# Stepwise replacements in a nanobody against a Shewanella DUF3389 protein

The target was a DUF3389 domain-containing protein from Shewanella.

Target sequence: MVINFSQGKVILSQFEVQVRFNTSGITMYAMVEDIKFIDDALIMHADAGAVRWSLKLDSSEQIAMIREELGV

Starting nanobody, numbered sequentially along its chain: QVQLQESGGGVVGPGGSLRLACAFSGRTFGLDFVAWFRQTPGEERDFVAAIEWRTGTPSYGDFVEGRFTITRDNAKNTVNLQMNFLKPEDTADYYCAAIDLKRSGGSFQYWGQGTQVTVSS

A model of the two together, with the target as the first chain:
Amino acid sequence: MVINFSQGKVILSQFEVQVRFNTSGITMYAMVEDIKFIDDALIMHADAGAVRWSLKLDSSEQIAMIREELGV
Amino acid sequence: QVQLQESGGGVVGPGGSLRLACAFSGRTFGLDFVAWFRQTPGEERDFVAAIEWRTGTPSYGDFVEGRFTITRDNAKNTVNLQMNFLKPEDTADYYCAAIDLKRSGGSFQYWGQGTQVTVSS
């Protein structure tokens, strides 16, 4: 499943999340088990210890769609 | 347990600047994010800015439009919000909040008491 947002795409699979940005060649990657959301700030956060990232999304609807797809 | 205290609120004219500070006491290890929110009476809280505790990486609400800057000062144990080009619509109570994602389902757990910002024409 692919969810578009203002800075690029969130690509969801059964076990993984990828984020691809419109203007760079950067792809961020995380396992679903390492994903947590901060709903009030519209942040998707990944923490696998050595690799950590966060992404601000545009709307609560996008967060809800991601949560539903991932089952979290 | 961490405790948060805001300071730096006040009254300023349009186009003015204010610098808010959020001071921490108690344990801060294990925090993941610190954020600023604002609220006008009778309305829901608006997200203003967040900073990732360990990296200092900021994020901002859309209405900020480059006018505010969130930073962490490790030496003073504060998180600061520099607010520039203030508009009357920025008038609100400003709250800092903190979250430990290992202990939370995604809601901020620790809140300050707020500091009033008033932008008068």
């Amino acid at each position: 499943m692919v969810i578009n947002f203002s800075q690029g795409k969130v690509i969801l699979s059964q076990f993984e999340v990828q984020v691809r940005f419109n203007t760079s060649g950067i792809t961020m990657y995380a396992m679903v088990e390492d994903i947590k959301f901060i709903d009030d700030a519209l942040i998707m956060h990944a923490d696998a210890g050595a690799v950590r990232w966060s992404l601000k999304l545009d709307s609560s609807e996008q967060i809800a769609m991601i949560r539903e797809e991932l089952g979290v | 347990q961490v405790q948060l205290q805001e300071s730096g609120g006040g009254v300023v004219g349009p186009g003015g600047s204010l610098r808010l500070a959020c001071a921490f006491s108690g344990r801060t290890f294990g925090l993941d994010f610190v954020a600023w929110f604002r609220q006008t009476p009778g309305e829901e809280r608006d997200f203003v800015a967040a900073i990732e505790w360990r990296t200092g990486t900021p994020s901002y609400g859309d209405f900020v439009e480059g006018r505010f800057t969130i930073t962490r000062d490790n030496a003073k144990n504060t998180v600061n919000l520099q607010m520039n080009f203030l508009k009357p619509e920025d008038t609100a109570d400003y709250y800092c909040a903190a979250i430990d994602l290992k202990r939370s389902g995604g809601s901020f757990q620790y809140w300050g008491q707020g500091t009033q910002v008033t932008v008068s024409s």

Every structure and every statement about binding here came from prediction, with nothing measured.

1. The first design combined R54K in the binder's CDR2 with S107N in CDR3. R54 had rested against target R52 despite their shared positive charge, while S107 had no consistent partner. With these replacements, the binder was predicted to bind about equally well, and the starting nanobody remained the parent sequence. K54 stayed near target R52, N107 only grazed target D40, and binder L101 lost a backbone hydrogen bond to target K36. Lysine probably left the charge repulsion unresolved.

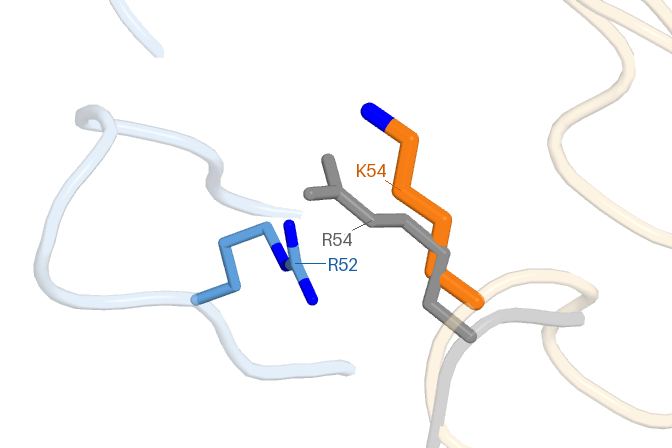
R54K beside target R52, with the old side chain in gray, the new one in orange and the target in blue. Each close-up shows one of several predicted models, with close polar atoms joined by dashes; a bond that most other predictions lack is treated as absent in the text.

2. The next design paired F33S in CDR1 with A50L in CDR2. F33 had packed against target I38 and I43, and A50 had just reached I43. The pair made no clear difference to predicted binding and was not kept. S33 scarcely met target I38, but L50 covered I38, A41 and I43, and hydrogen bonds appeared elsewhere to target S54, K56 and R67. Leucine may have supplied the hydrophobic packing that left with the aromatic ring.

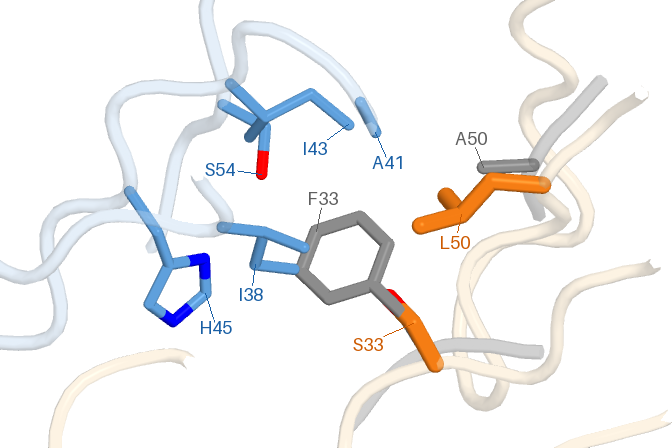
F33S and A50L with target I38, A41, I43, H45 and S54.

3. F33G was then combined with I99P in CDR3. Both original side chains had lain against target I38, with F33 also covering I43. This design was predicted to bind more loosely than the parent sequence and was dropped. It could not be placed reliably on the target, so its contacts were unknown. Glycine removes a side chain and proline restricts the backbone, and either could have disrupted the hydrophobic contact.

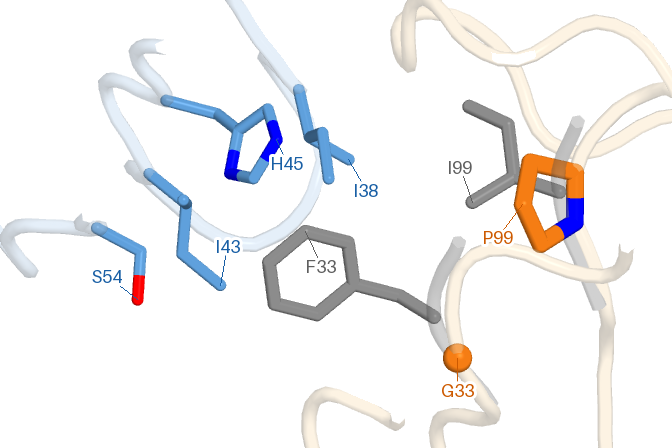
F33G and I99P laid onto the parent's pose, with target I38, I43, H45 and S54.

4. R54K was tried again, now with S107R. In the parent, R54 lay against target R52 and S107 made no lasting contact. Computed affinity went up, and this design became the parent sequence. R107 packed against target D40, and binder G105 and F108 gained backbone hydrogen bonds to target R67 and D40, respectively, although L101 lost its bond to target K36. Because design 1 differed only at position 107, the comparison pointed to arginine, whose long, positive side chain probably suited the acidic D40.

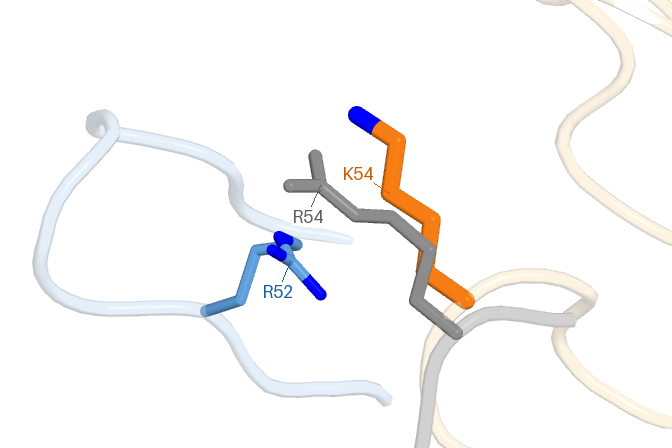
R54K shown with target R52.

5. F33K and R107P replaced the ring that covered target I38, I43 and H45 and the arginine that met target D40. Predicted affinity for this variant fell sharply, and the parent sequence was retained. No dependable binding arrangement emerged. Lysine would have brought a charge onto a largely hydrophobic patch, while proline would have removed the arginine contact and constrained CDR3, but their effects could not be separated.

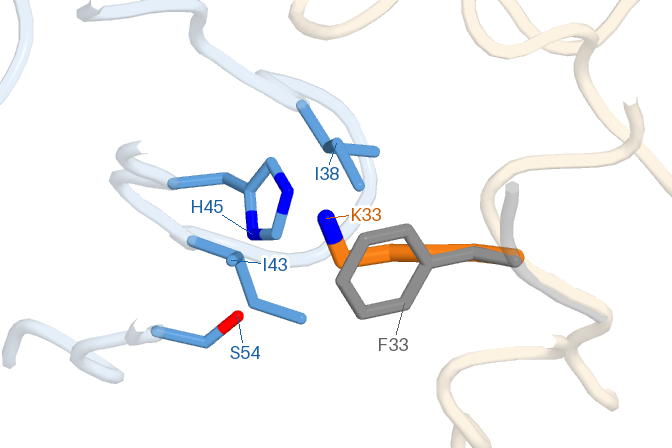
F33K superimposed on the parent's pose, with target I38, I43, H45 and S54.

6. This design carried T55D, I99W, R107H and F108L. T55 had brushed target R52, I99 had met I38, R107 had met D40, and F108 had packed against both I38 and D40. The variant was predicted to fall far short of the parent sequence and was discarded. Its position on the target was uncertain. Changing three CDR3 contacts at once may have spoiled the fit around target I38 and D40, though no single replacement could be blamed.

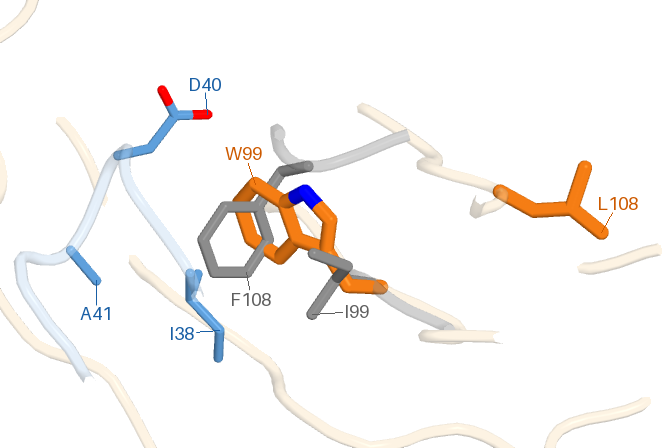
F108L and I99W laid onto the parent's pose, with target I38, D40 and A41.

7. E52N and K54Y both altered CDR2. Binder E52 had formed a salt bridge with target R52, and K54 had sat near the same arginine. With both replacements made, the binder was expected to bind worse, so neither was kept. N52 only brushed target S54, and Y54 hardly reached R52. Among other shifts, binder D62 lost its salt bridge to target K56. The lost charge pairs probably outweighed any relief from removing the lysine.

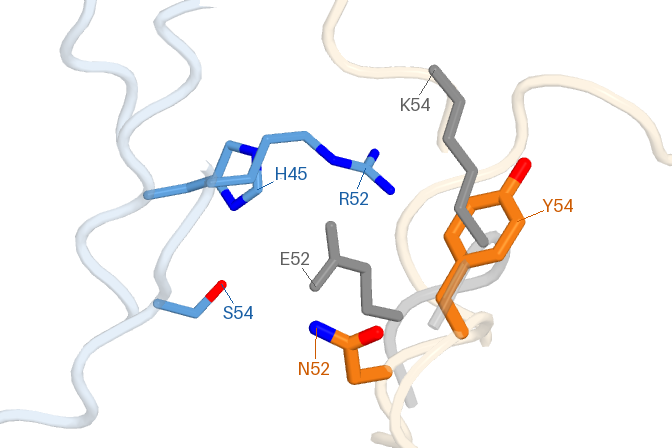
E52N and K54Y with target H45, R52 and S54.

8. G30D added an acidic side chain at a CDR1 position with no regular target contact. The replacement left modelled binding essentially unchanged and was not carried forward. D30 found no steady partner either, suggesting that extra negative charge offered little without a positive target residue within reach.

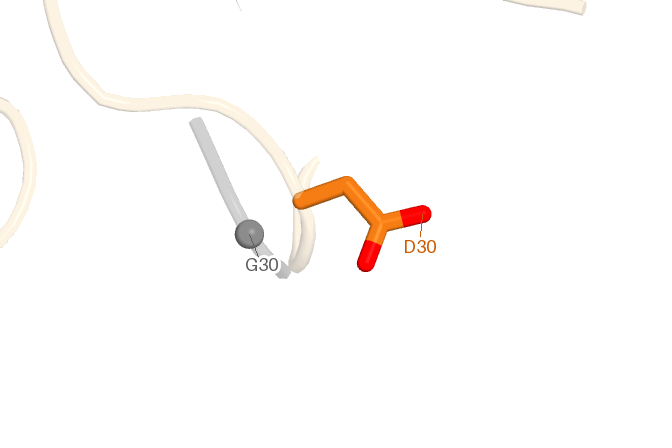
G30D, with no target residue close enough to be drawn.

9. E52D shortened the binder's acidic side chain that paired with target R52 by one carbon. This design was predicted to bind more tightly and became the parent sequence. D52 preserved the salt bridge and also packed against the arginine. Binder D32 gained its own salt bridge to target R52, despite approaching the negative target D47, and binder F33 reached target S54. The shorter acid may have let the arginine settle where both aspartates could engage it.

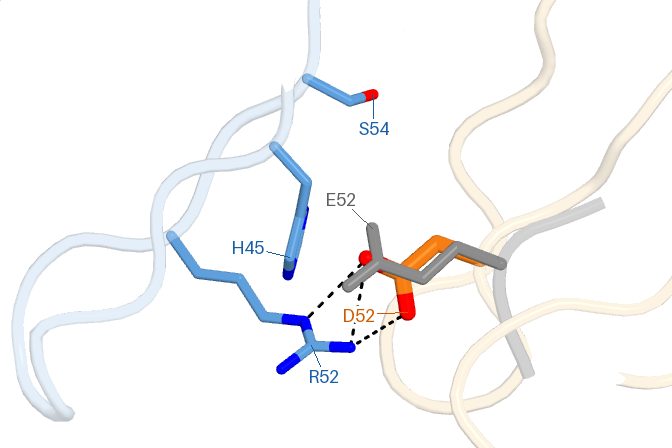
E52D with target H45, R52 and S54.

10. G105K replaced a CDR3 glycine that had lightly touched target D39 and R67. Computed affinity stayed about level, and the parent sequence was unchanged. K105 formed a backbone hydrogen bond to target R67. Glycine had made such a bond in design 4, so the lysine side chain probably added little.

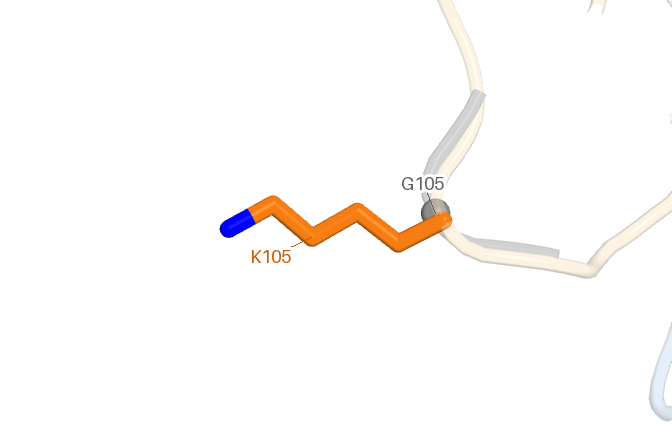
G105K, with no target residue near enough to show.

11. T55V in CDR2 was paired with R103T in CDR3. T55 had only skimmed target R52, and R103 had no stable contact. Predicted affinity rose, and both replacements entered the parent sequence. V55 packed against target R52, while T103 remained without a partner. Binder D32 no longer sat close to target D47, and F33 lost contact with target S54. Valine exchanges threonine's hydroxyl for a methyl group and may have suited the arginine's hydrocarbon stem, although an indirect contribution from R103T remained possible.

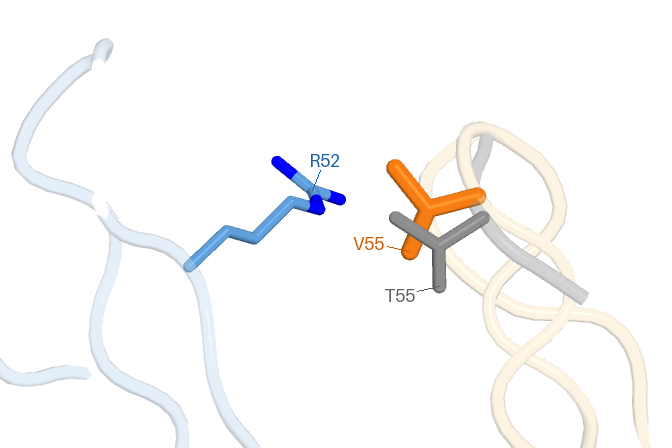
T55V beside target R52.

12. F29S, V34I, K54I and G105K were made together. F29 and V34 in CDR1 had no persistent contacts, K54 lay against the like-charged target R52, and G105 in this parent had a backbone hydrogen bond to target R67. The variant was predicted to outbind the parent sequence and replaced it. I54 kept the packing on target R52 without the repulsion, K105 kept the backbone bond, and S29 and I34 made no steady contacts. Removing the positive charge at 54 was a plausible explanation, since G105K alone had changed little, but no design isolated K54I.

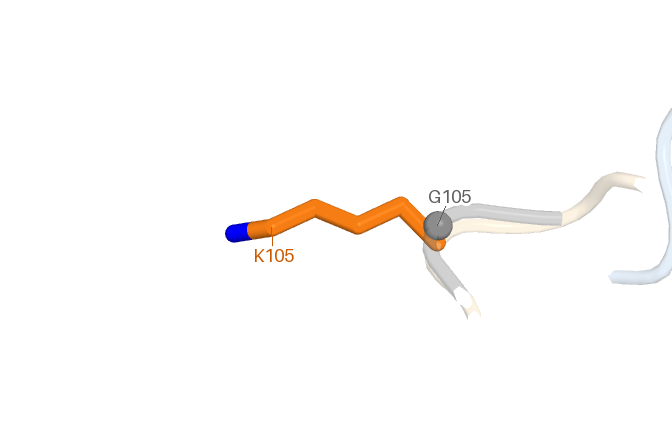
G105K, with no target residue within drawing distance.

13. D52G removed the binder side chain that both packed against target R52 and formed a salt bridge with it. With this replacement, the binder was predicted to bind far worse, so D52 stayed. G52 had no lasting contact, and both the D32 salt bridge and the V55 packing with target R52 disappeared too. The aspartate therefore seemed to hold the arginine in place for its other partners.

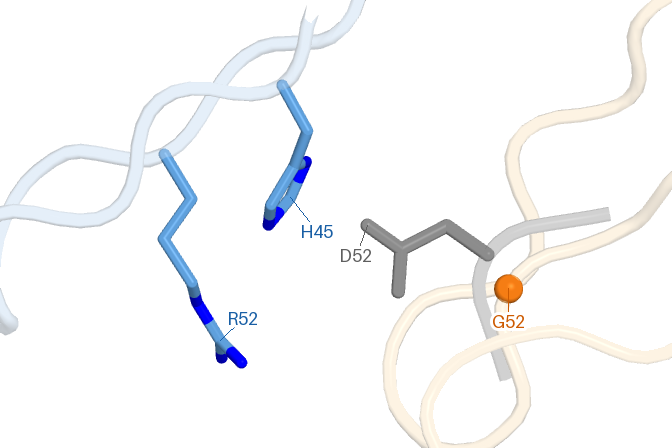
D52G with target H45 and R52.

14. F33E put an acid in place of the ring that now lay against target I38, H45 and S54. It weakened predicted binding and was not adopted. E33 still packed against target I38 and formed hydrogen bonds to H45 and S54. Those bonds probably failed to repay the loss of broad aromatic packing and the cost of partly burying a charge.

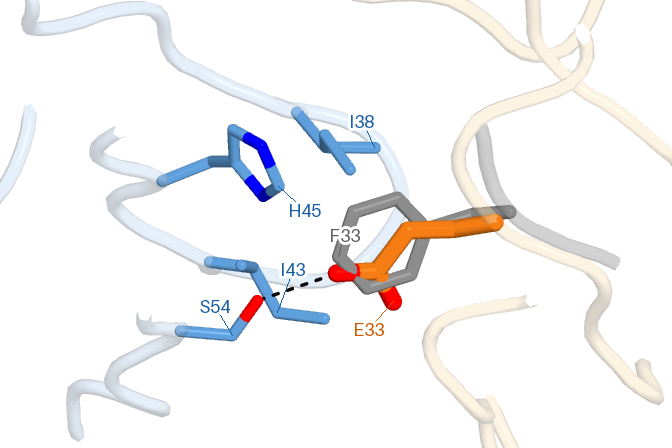
F33E with target I38, I43, H45 and S54.

15. This design combined D32Y, F33Y, D52T and F108L. Both aspartates had formed salt bridges with target R52, F33 had covered target I38, H45 and S54, and F108 had met target I38 and D40. Binding was computed to be far looser than for the parent sequence, which was retained. The prediction gave no trustworthy complex. Losing both acids was a likely contributor, given design 13, but the effects of the two phenylalanine replacements remained unresolved.

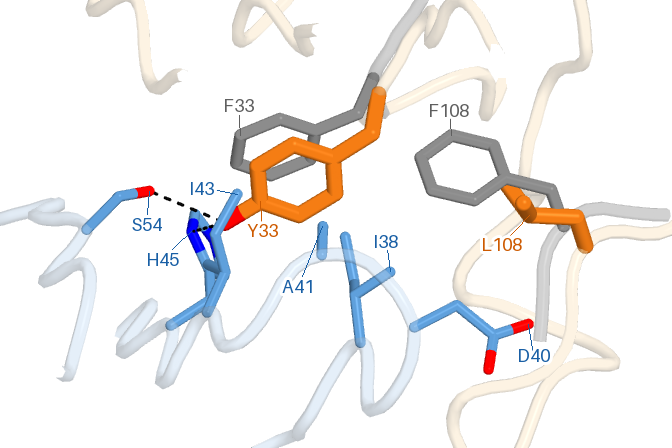
F33Y and F108L superimposed on the parent's pose, with target I38, D40, A41, I43, H45 and S54.

16. F108P changed the CDR3 residue that packed against target I38 and D40 and made a backbone hydrogen bond to D40. Modelled affinity dropped steeply, and F108 was kept. P108 barely reached target D40, while binder K105 lost its bond to target R67, G106 its bond to D40, and R107 its packing on D40. Proline lacks both the aromatic ring and a backbone amide hydrogen, and it probably displaced this whole stretch of the loop.

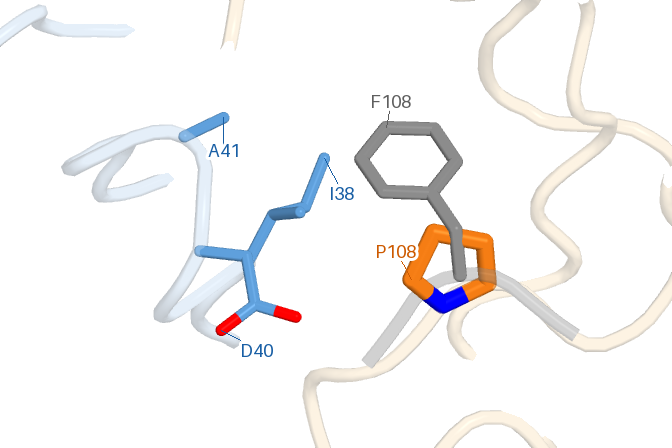
F108P with target I38, D40 and A41.

17. L101I and G106Y both altered CDR3. L101 had rested on target I38 and H45, and G106 had formed backbone-to-backbone hydrogen bonds with target D39 and D40. Predicted affinity went down, and the parent sequence stood. I101 kept its packing and added target K36. Y106 packed against target D39 and kept that bond but lost the one to D40. Binder K105 also lost its bond to target R67, and F108 its packing on D40. Glycine's small size and flexibility may have allowed a closer backbone fit, though L101I could also have contributed.

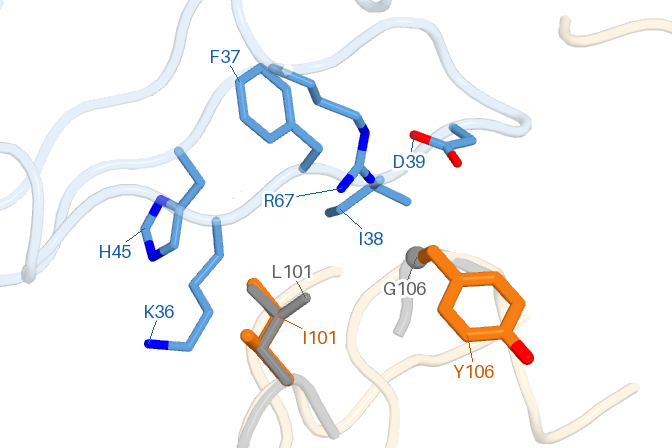
G106Y and L101I with target K36, F37, I38, D39, H45 and R67.

Design 12 was the best overall, with a confidently modelled interface and far better predicted binding than the starting nanobody. Relative to the start, it carried F29S, V34I, E52D, R54I, T55V, R103T, G105K and S107R.

Final sequence: QVQLQESGGGVVGPGGSLRLACAFSGRTSGLDFIAWFRQTPGEERDFVAAIDWIVGTPSYGDFVEGRFTITRDNAKNTVNLQMNFLKPEDTADYYCAAIDLKTSKGRFQYWGQGTQVTVSS

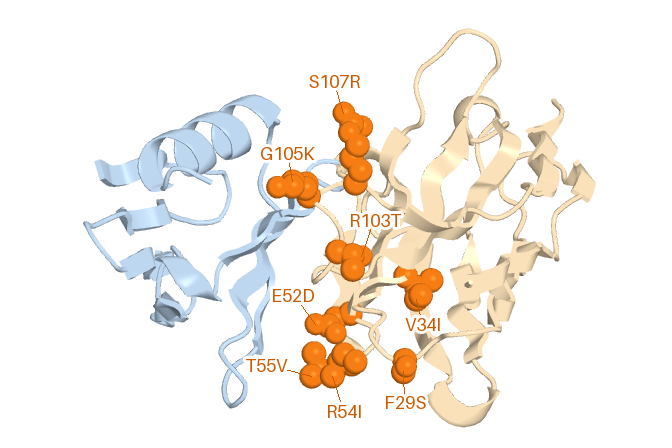
The final complex, with the target in pale blue, the binder in pale orange and side chains that differ from the start as orange spheres.

The predictions favored surrounding target R52 with acidic and hydrophobic side chains. Aspartates at binder positions 32 and 52 supplied salt bridges, with aspartate preferred to glutamate at 52, while I54 and V55 supplied uncharged packing. Around target I38 and H45, they favored a hydrophobic surface built from binder F33, I99, L101 and F108.

At the target's D39–D40 loop, the favored arrangement had binder G106 pairing backbone to backbone, R107 forming a salt bridge with D40, and F108 adding a backbone hydrogen bond. Binder position 105 reached target R67 with either glycine or lysine. In the binder's framework, F37 met target D40, F47 met A41 and K56, and D62 paired with K56, although none was varied.

The predictions disfavored removing the acid at binder position 52, placing a charge at 33, or putting proline at 108. Designs with a bulky residue at 106 or other CDR3 prolines also fared poorly, but those replacements were only seen alongside others.